Designing a minibinder against a cyanobacterial DjlA domain protein

The target is a co-chaperone DjlA N-terminal domain-containing protein from Cyanophyceae.

Target sequence: MGLFDKVSQTRQETEVTLGPAESFAAIALIAVAADGYINDSESKAISMTLSRMQLFRSYPDDVMRKMLDRLLMIMQRQGVEVLFNAALATLPDELKETVFAVTTDIALADGEVSEEEEQLLNDLYSALGISEDIALKIIDVMLIKNKG

Starting binder sequence: DLSEEEIEELRREFEERNGPFFRRFFGENGEVSEETEARVRRLLASFFERLLPYYEAHRRARQ

All structures and binding effects described here are computed predictions, not measurements.

The first step makes two substitutions in the starting binder, our initial template: Leu10Phe and Phe26Asp. The variant is predicted to bind the target less tightly than the template. Binder Leu10 only grazes target Gln76, while Phe26 rests against target Ala34. The variant cannot be placed reliably, so its contacts are unknown. Replacing a ring with a carboxylate beside a nonpolar residue is a plausible cost, but the two substitutions cannot be separated. Neither is kept.

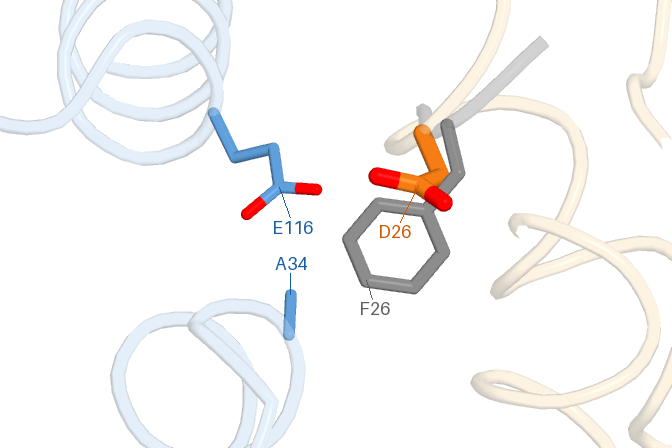
Phe26Asp near target Ala34 and Glu116, overlaid on the template's pose, with the old side chain gray, the new one orange and target residues blue. Here and below, any dashes link polar atoms that lie close in one sampled model; the text goes by what most predictions agree on, which may be fewer bonds.

The next step is Phe14Ser, whose predicted effect is to weaken binding. In the template, Phe14 lies on the binder's first helix against target Met75 and Gln76. Serine is small and polar and probably cannot cover that surface, although the variant has no trustworthy pose in which to check. Phe14 stays.

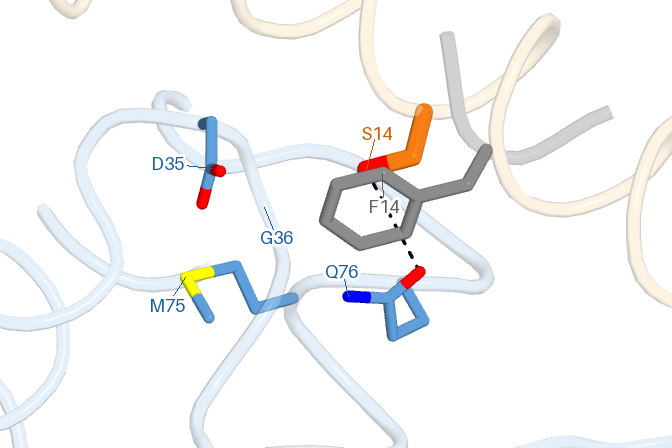
Phe14Ser, with target Asp35, Gly36, Met75 and Gln76.

Against the template, the Arg50Phe variant wins on predicted affinity. Arg50, on the binder's second helix, hydrogen-bonds to target Ser43 and leans on Leu72. The phenylalanine instead settles against target Leu29, Ile38 and Ser43. This site is largely nonpolar, so a ring probably suits it better than a charged group, even at the price of a hydrogen bond. Elsewhere, binder Glu13 gains a hydrogen bond to target Gln76 and Tyr54 reaches target Leu72, while Phe14 loses its contacts. The variant becomes the template.

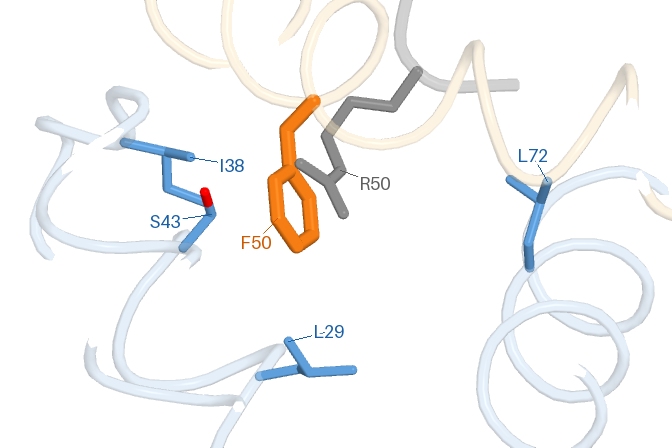
Arg50Phe, with target Leu29, Ile38, Ser43 and Leu72.

Comparing Phe25Arg plus Tyr55Leu with the template gives roughly a tie in predicted binding. Binder Phe25 touches target Ala34, Leu120 and Asp123; the arginine keeps Leu120 and hydrogen-bonds to the backbone of target Glu116. Binder Tyr55 lies against target Leu72, Met73 and Gln76 and hydrogen-bonds to the last, whereas the shorter leucine hardly reaches the target. A gain may offset a loss, or both changes may matter little. The template is unchanged.

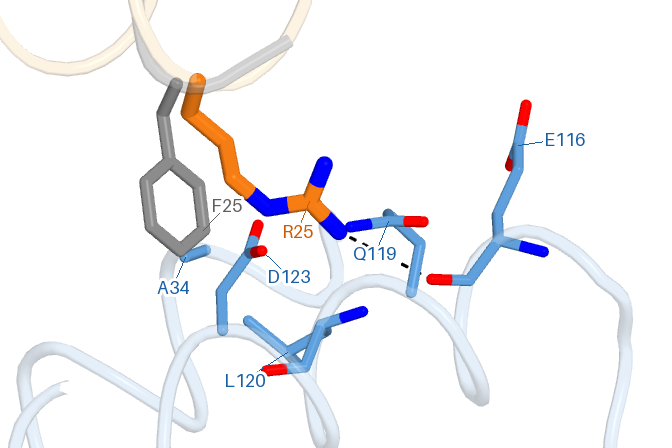
Phe25Arg, with target Ala34, Glu116, Gln119, Leu120 and Asp123.

We next evaluate Asn18Trp, which severely hurts computed binding. Binder Asn18 sits against target Val80 and hydrogen-bonds to its backbone. A small amide suits such a close approach to the main chain, and a bulky indole probably neither fits nor reproduces the bond. No dependable pose emerges for the variant, and Asn18 is retained.

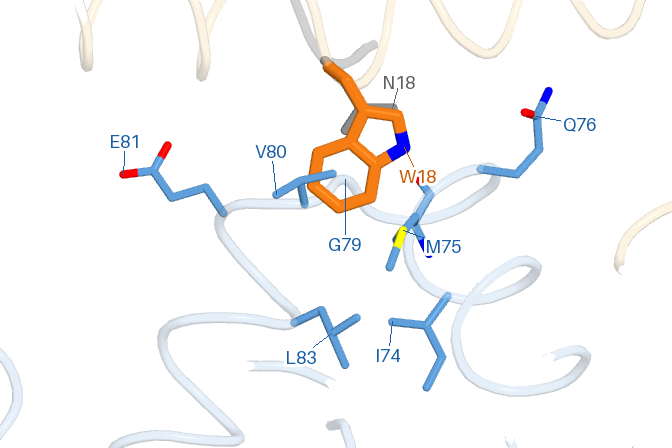
Asn18Trp overlaid on the template's pose, with target Met75, Gln76, Gly79, Val80 and Glu81.

The variant with Phe21Tyr and Phe47Trp is expected to be far looser than the template. Binder Phe21 lies against target Val80, Glu81 and Phe84, and Phe47 against target Ala33 and Met75. Each substitution enlarges a ring that is already in contact and adds a polar group. Either could disturb the fit, but with the variant's position uncertain we cannot say which does. Both are discarded.

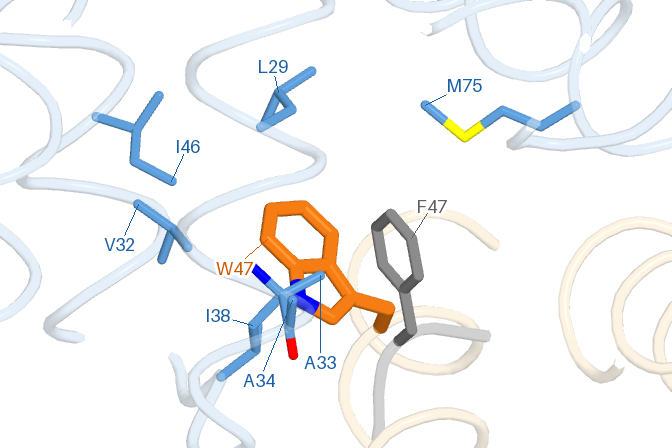
Phe47Trp overlaid on the template's pose, with target Leu29, Val32, Ala33, Ala34, Ile38 and Met75.

Now Phe25Arg is paired with Phe47Met, and the complex is predicted to be tighter than the template's. The binder shifts on the target. Arg25 gives up the phenylalanine's contacts and only brushes target Asp123, while Met47 touches target Ala33 and Ala34 in place of Ala33 and Met75. Binder Arg39 gains a hydrogen bond to target Gln119, and Arg42 a salt bridge with target Glu116, although Phe21 and Phe22 leave target Val80. A flexible methionine may let the helix settle differently, but neither substitution is tested alone, so the credit belongs to the pair. Both enter the template.

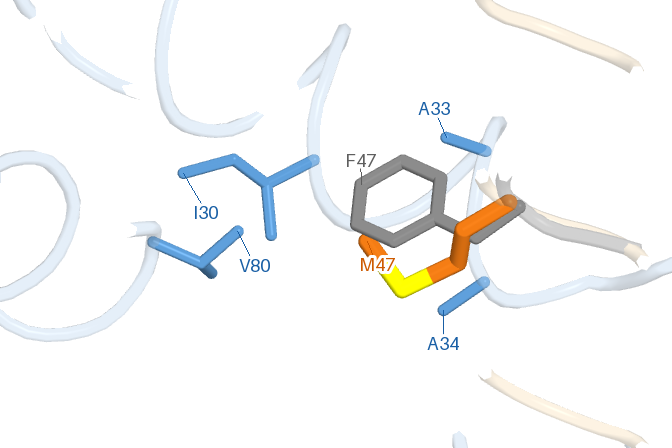
Phe47Met, with the old binder laid onto the new pose and target Ile30, Ala33, Ala34 and Val80 drawn.

In the following step, the modelled effect of Leu43Ile is to weaken binding. Both side chains touch target Ala34, so the direct contact explains little. The pose moves, however: binder Ser46 loses target Gly36, Met47 loses Ala34 and Phe50 loses Val32, while Phe21, Phe22 and Phe26 gain contacts. Isoleucine branches closer to the backbone, and in this template that may unseat the second helix. Leu43 stays.

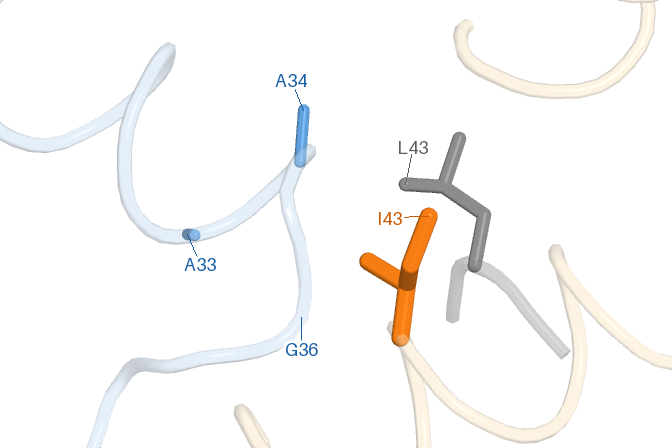
Leu43Ile, with target Ala33, Ala34 and Gly36.

Against the template, the variant carrying Arg17Trp and Arg39Tyr loses heavily on predicted affinity. Binder Arg17 runs along target Arg77, Gln78 and Gly79 and hydrogen-bonds to the backbone of Arg77, while binder Arg39 bonds to target Gln119. Two long, flexible hydrogen-bond donors become rigid aromatics at once. The variant has no convincing placement, and we cannot apportion the loss. Both arginines remain.

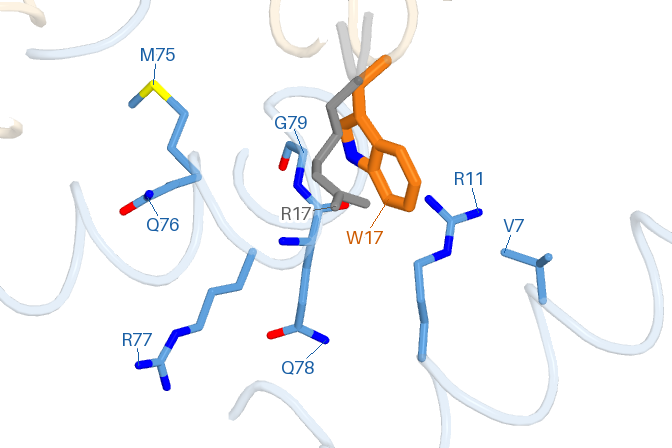
Arg17Trp, with target Gln76, Arg77, Gln78 and Gly79.

Setting Phe50Arg plus His58Leu against the template, the predicted advantage goes to the template. Phe50 is by now surrounded by target Leu29, Val32, Ala33, Ile38, Ser43 and Ile46. The restored arginine leaves this site, touches target Leu72 and comes near target Arg65, a like charge. Binder His58 rests on target Asp69 and Met73, but the leucine finds no lasting partner. The pose shifts, and binder Arg39 and Arg42 lose their polar links. The result agrees with the earlier preference for phenylalanine at 50, though Leu58 may contribute. Neither substitution is kept.

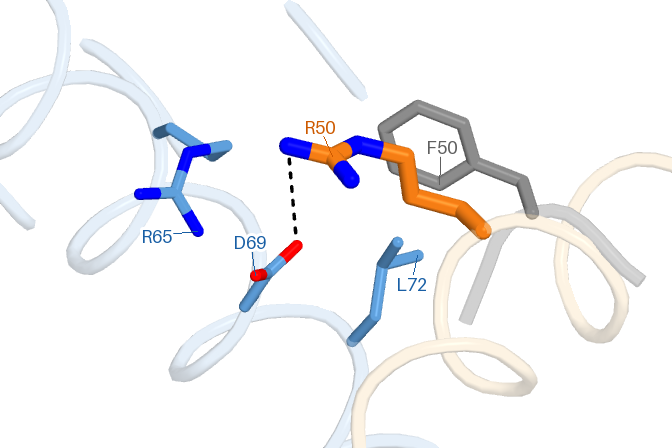
Phe50Arg, with the old binder laid onto the new pose and target Arg65, Asp69 and Leu72 drawn.

We then evaluate Arg24Asn with Pro53His, which together neither appreciably help nor hurt computed binding. The asparagine gives up the salt bridge between binder Arg24 and target Glu81. Binder Pro53 only skims target Asp40 and Ser43, whereas the histidine reaches target Ile38, and the pose adjusts. The new contact may compensate for the lost one, or the salt bridge may be worth little, as is common on protein surfaces. The template stands.

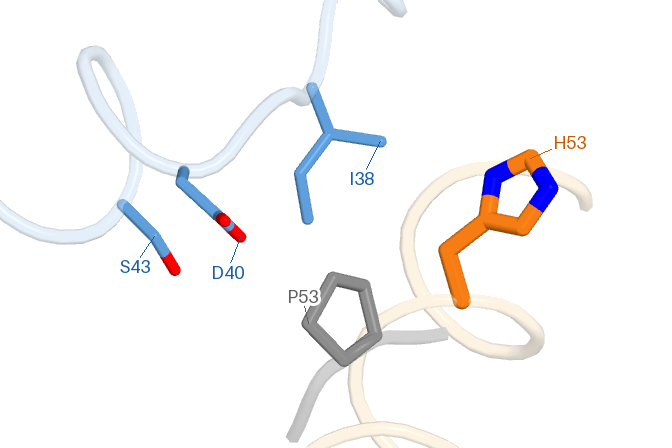
Pro53His, with target Ile38, Asp40 and Ser43.

The Glu13Lys variant is expected to bind far more loosely than the template. Binder Glu13 hydrogen-bonds to target Gln76, and the variant yields no reliable complex. One hydrogen bond is a thin explanation for so large a loss. The charge reversal may also matter, since target Arg77 is next to Gln76 and could repel a lysine. Glu13 is retained.

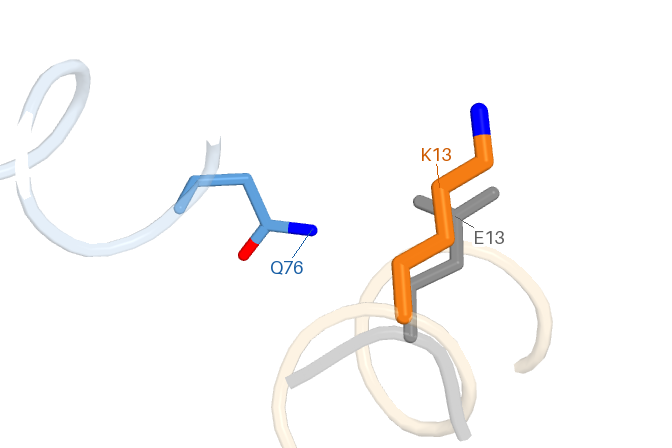
Glu13Lys, with target Gln76.

With His58Asp and Arg62Gln, the complex is predicted to be much tighter than the template's. Where His58 touches target Asp69 and Met73, the aspartate hydrogen-bonds to target Gln76 and forms a salt bridge with target Arg77. Binder position 62 has no persistent contact before or after, although removing its positive charge could ease the approach to Arg77. In the shifted pose, binder Phe21 and Phe22 regain target Val80, Phe21 also meets Phe84, and Glu13 loses its bond to Gln76, so that bond is evidently dispensable. The contacts point to Asp58, but this step alone does not isolate it. Both substitutions are carried forward.

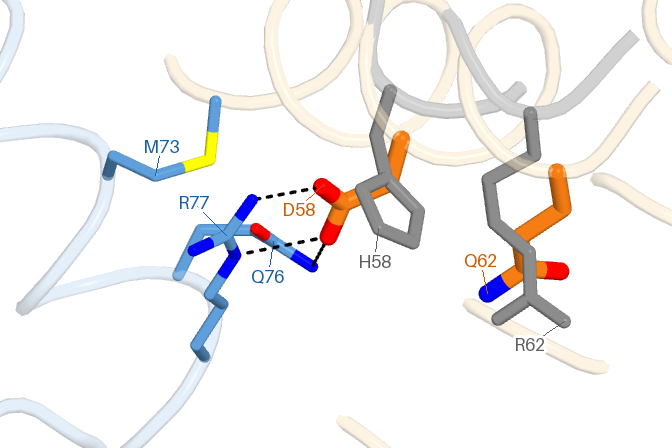
His58Asp and Arg62Gln, with the old binder laid onto the new pose and target Met73, Gln76 and Arg77 drawn.

Next comes Phe21Val, whose predicted effect is to weaken binding sharply. Binder Phe21 spans target Val80, Glu81 and Phe84. Valine is also hydrophobic, but it is probably too short to cover this patch and is less comfortable in a helix. The variant cannot be positioned with any assurance, and Phe21 stays.

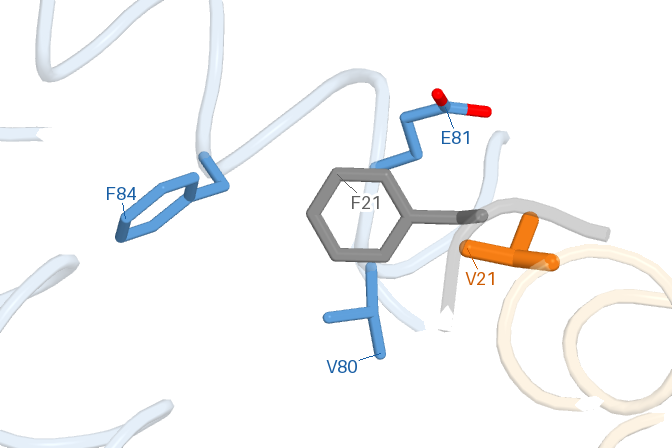
Phe21Val, with target Val80, Glu81 and Phe84.

Against the template, the Leu51Arg variant loses by a wide margin on modelled affinity. Binder Leu51 nestles against target Leu72, Met75 and Gln76. The arginine forms a salt bridge with target Asp69 and touches Leu72 and Met73, but the binder now sits in a different pose. The original site probably cannot accommodate a charge, and a new salt bridge need not repay a disrupted interface. Leu51 is kept.

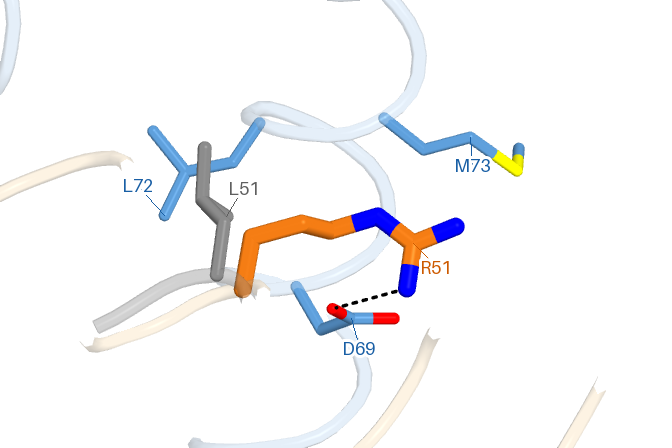
Leu51Arg, with the old binder laid onto the new pose and target Asp69, Leu72 and Met73 drawn.

Comparing Arg17Tyr plus Met47Tyr with the template gives about a tie in predicted binding. Binder Arg17 hydrogen-bonds to the backbone of target Gln76 and Arg77; the tyrosine bonds to the backbone of Gln78 instead and lies along Gln78 and Gly79. Binder Tyr47 keeps the methionine's contacts with target Ala33, Ala34 and Val80, adds Ile30 and Met75, and hydrogen-bonds to the backbone of Ile30. Both positions can therefore hold an aromatic ring, at least together, but additional contacts do not guarantee a gain. The template is unchanged.

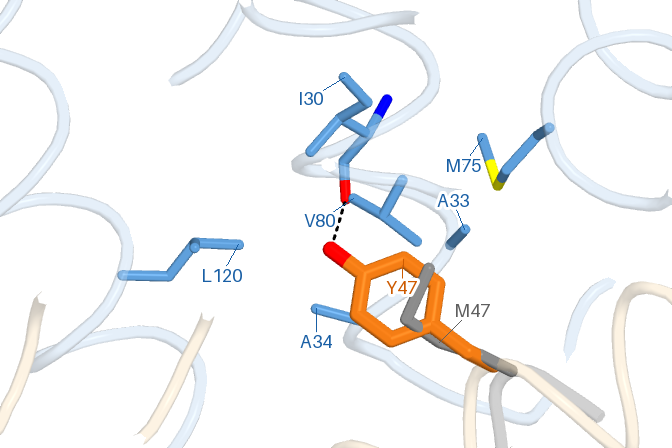
Met47Tyr, with target Ile30, Ala33, Ala34, Met75, Val80 and Leu120.

We evaluate Leu43Ile again, now on the template containing Asp58 and Gln62, and it helps computed binding. As before, both side chains touch target Ala34 and the pose shifts. This time binder Arg39 and Ser46 gain hydrogen bonds to the backbone of target Glu116 and Ile38, respectively. Binder Phe22 gains target Ala34, while Met47 loses it and Phe50 loses Ala33. The same substitution thus has opposite effects in two backgrounds, probably because it acts through the seating of the whole helix. Ile43 joins the template.

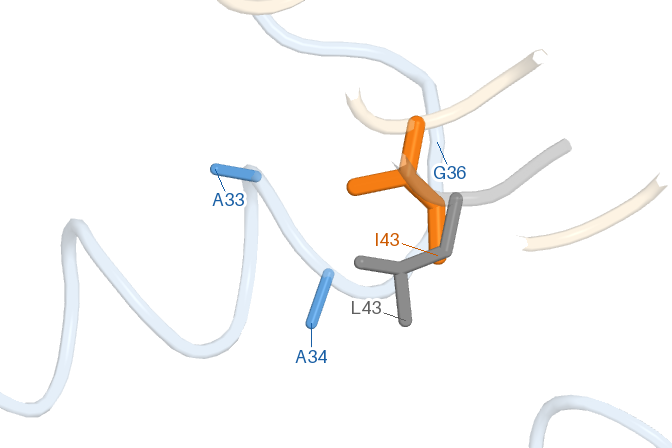
Leu43Ile, with target Ala33, Ala34 and Gly36.

The Asp58Leu variant is expected to be far looser than the template. The salt bridge from binder Asp58 to target Arg77 disappears, and leucine again finds no stable partner here. As the pose moves, binder Phe21 loses target Phe84, Phe22 loses Val80 and Phe26 loses its backbone hydrogen bond to Gln119. Renewed contacts from binder Glu13 and Arg17 do not make up for this. Because only position 58 changes, the step supports the view that its carboxylate helps hold the entire binder in place. Asp58 stays.

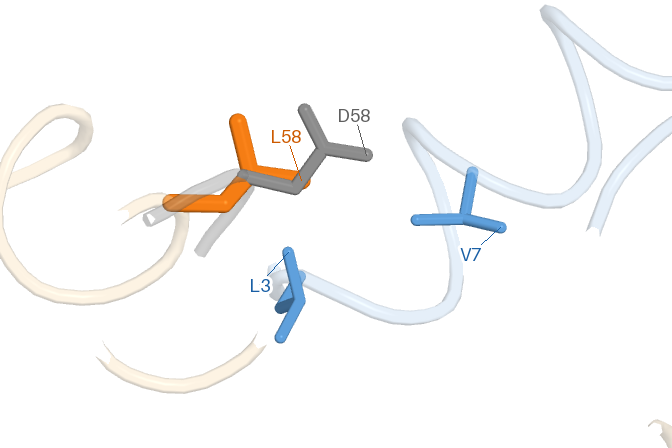
Asp58Leu, with the old binder laid onto the new pose and target Leu3 and Val7 drawn.

The best design overall carries Phe25Arg, Leu43Ile, Phe47Met, Arg50Phe, His58Asp and Arg62Gln. It is predicted to bind far better than the starting binder, and its interface is modelled with confidence.

Final binder sequence: DLSEEEIEELRREFEERNGPFFRRRFGENGEVSEETEARVRRILASMFEFLLPYYEADRRAQQ

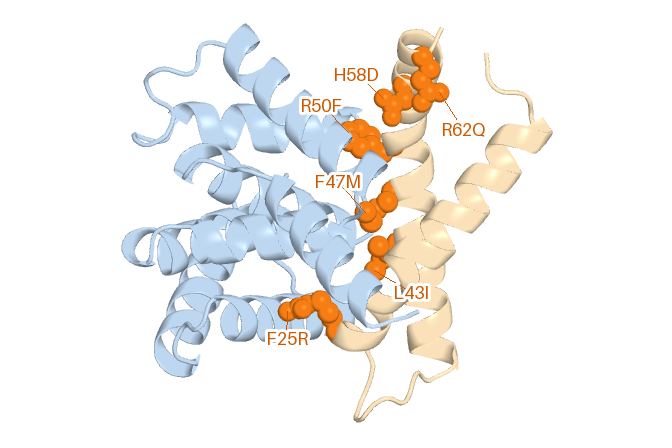
The whole final complex, with the target pale blue, the binder pale orange and the side chains that differ from the start as orange spheres.

For this target, the predictions favor a nonpolar center with well-placed polar groups around it. On the binder's first helix, they favor phenylalanine at 21 over target Val80 and Phe84, and a small amide at 18 to bond with the Val80 backbone. On the second, they favor phenylalanine at 50 beside target Ile38 and leucine at 51 against target Leu72 and Met75. Binder position 47, facing target Ala33, accepts methionine or, together with Tyr17, tyrosine. Isoleucine at 43 is preferred only in the background containing Asp58 and Gln62.

Around this center, the clearest preference is for an aspartate at binder position 58, facing target Arg77. In the final model, binder Arg25, Arg39 and Arg42 also meet the acidic patch formed by target Glu116 and Asp123, though their separate contributions are untested. The predictions argue against arginine at binder position 50 or 51, lysine at 13, tryptophan at 18, leucine at 58, and shrinking the rings at 14 or 21.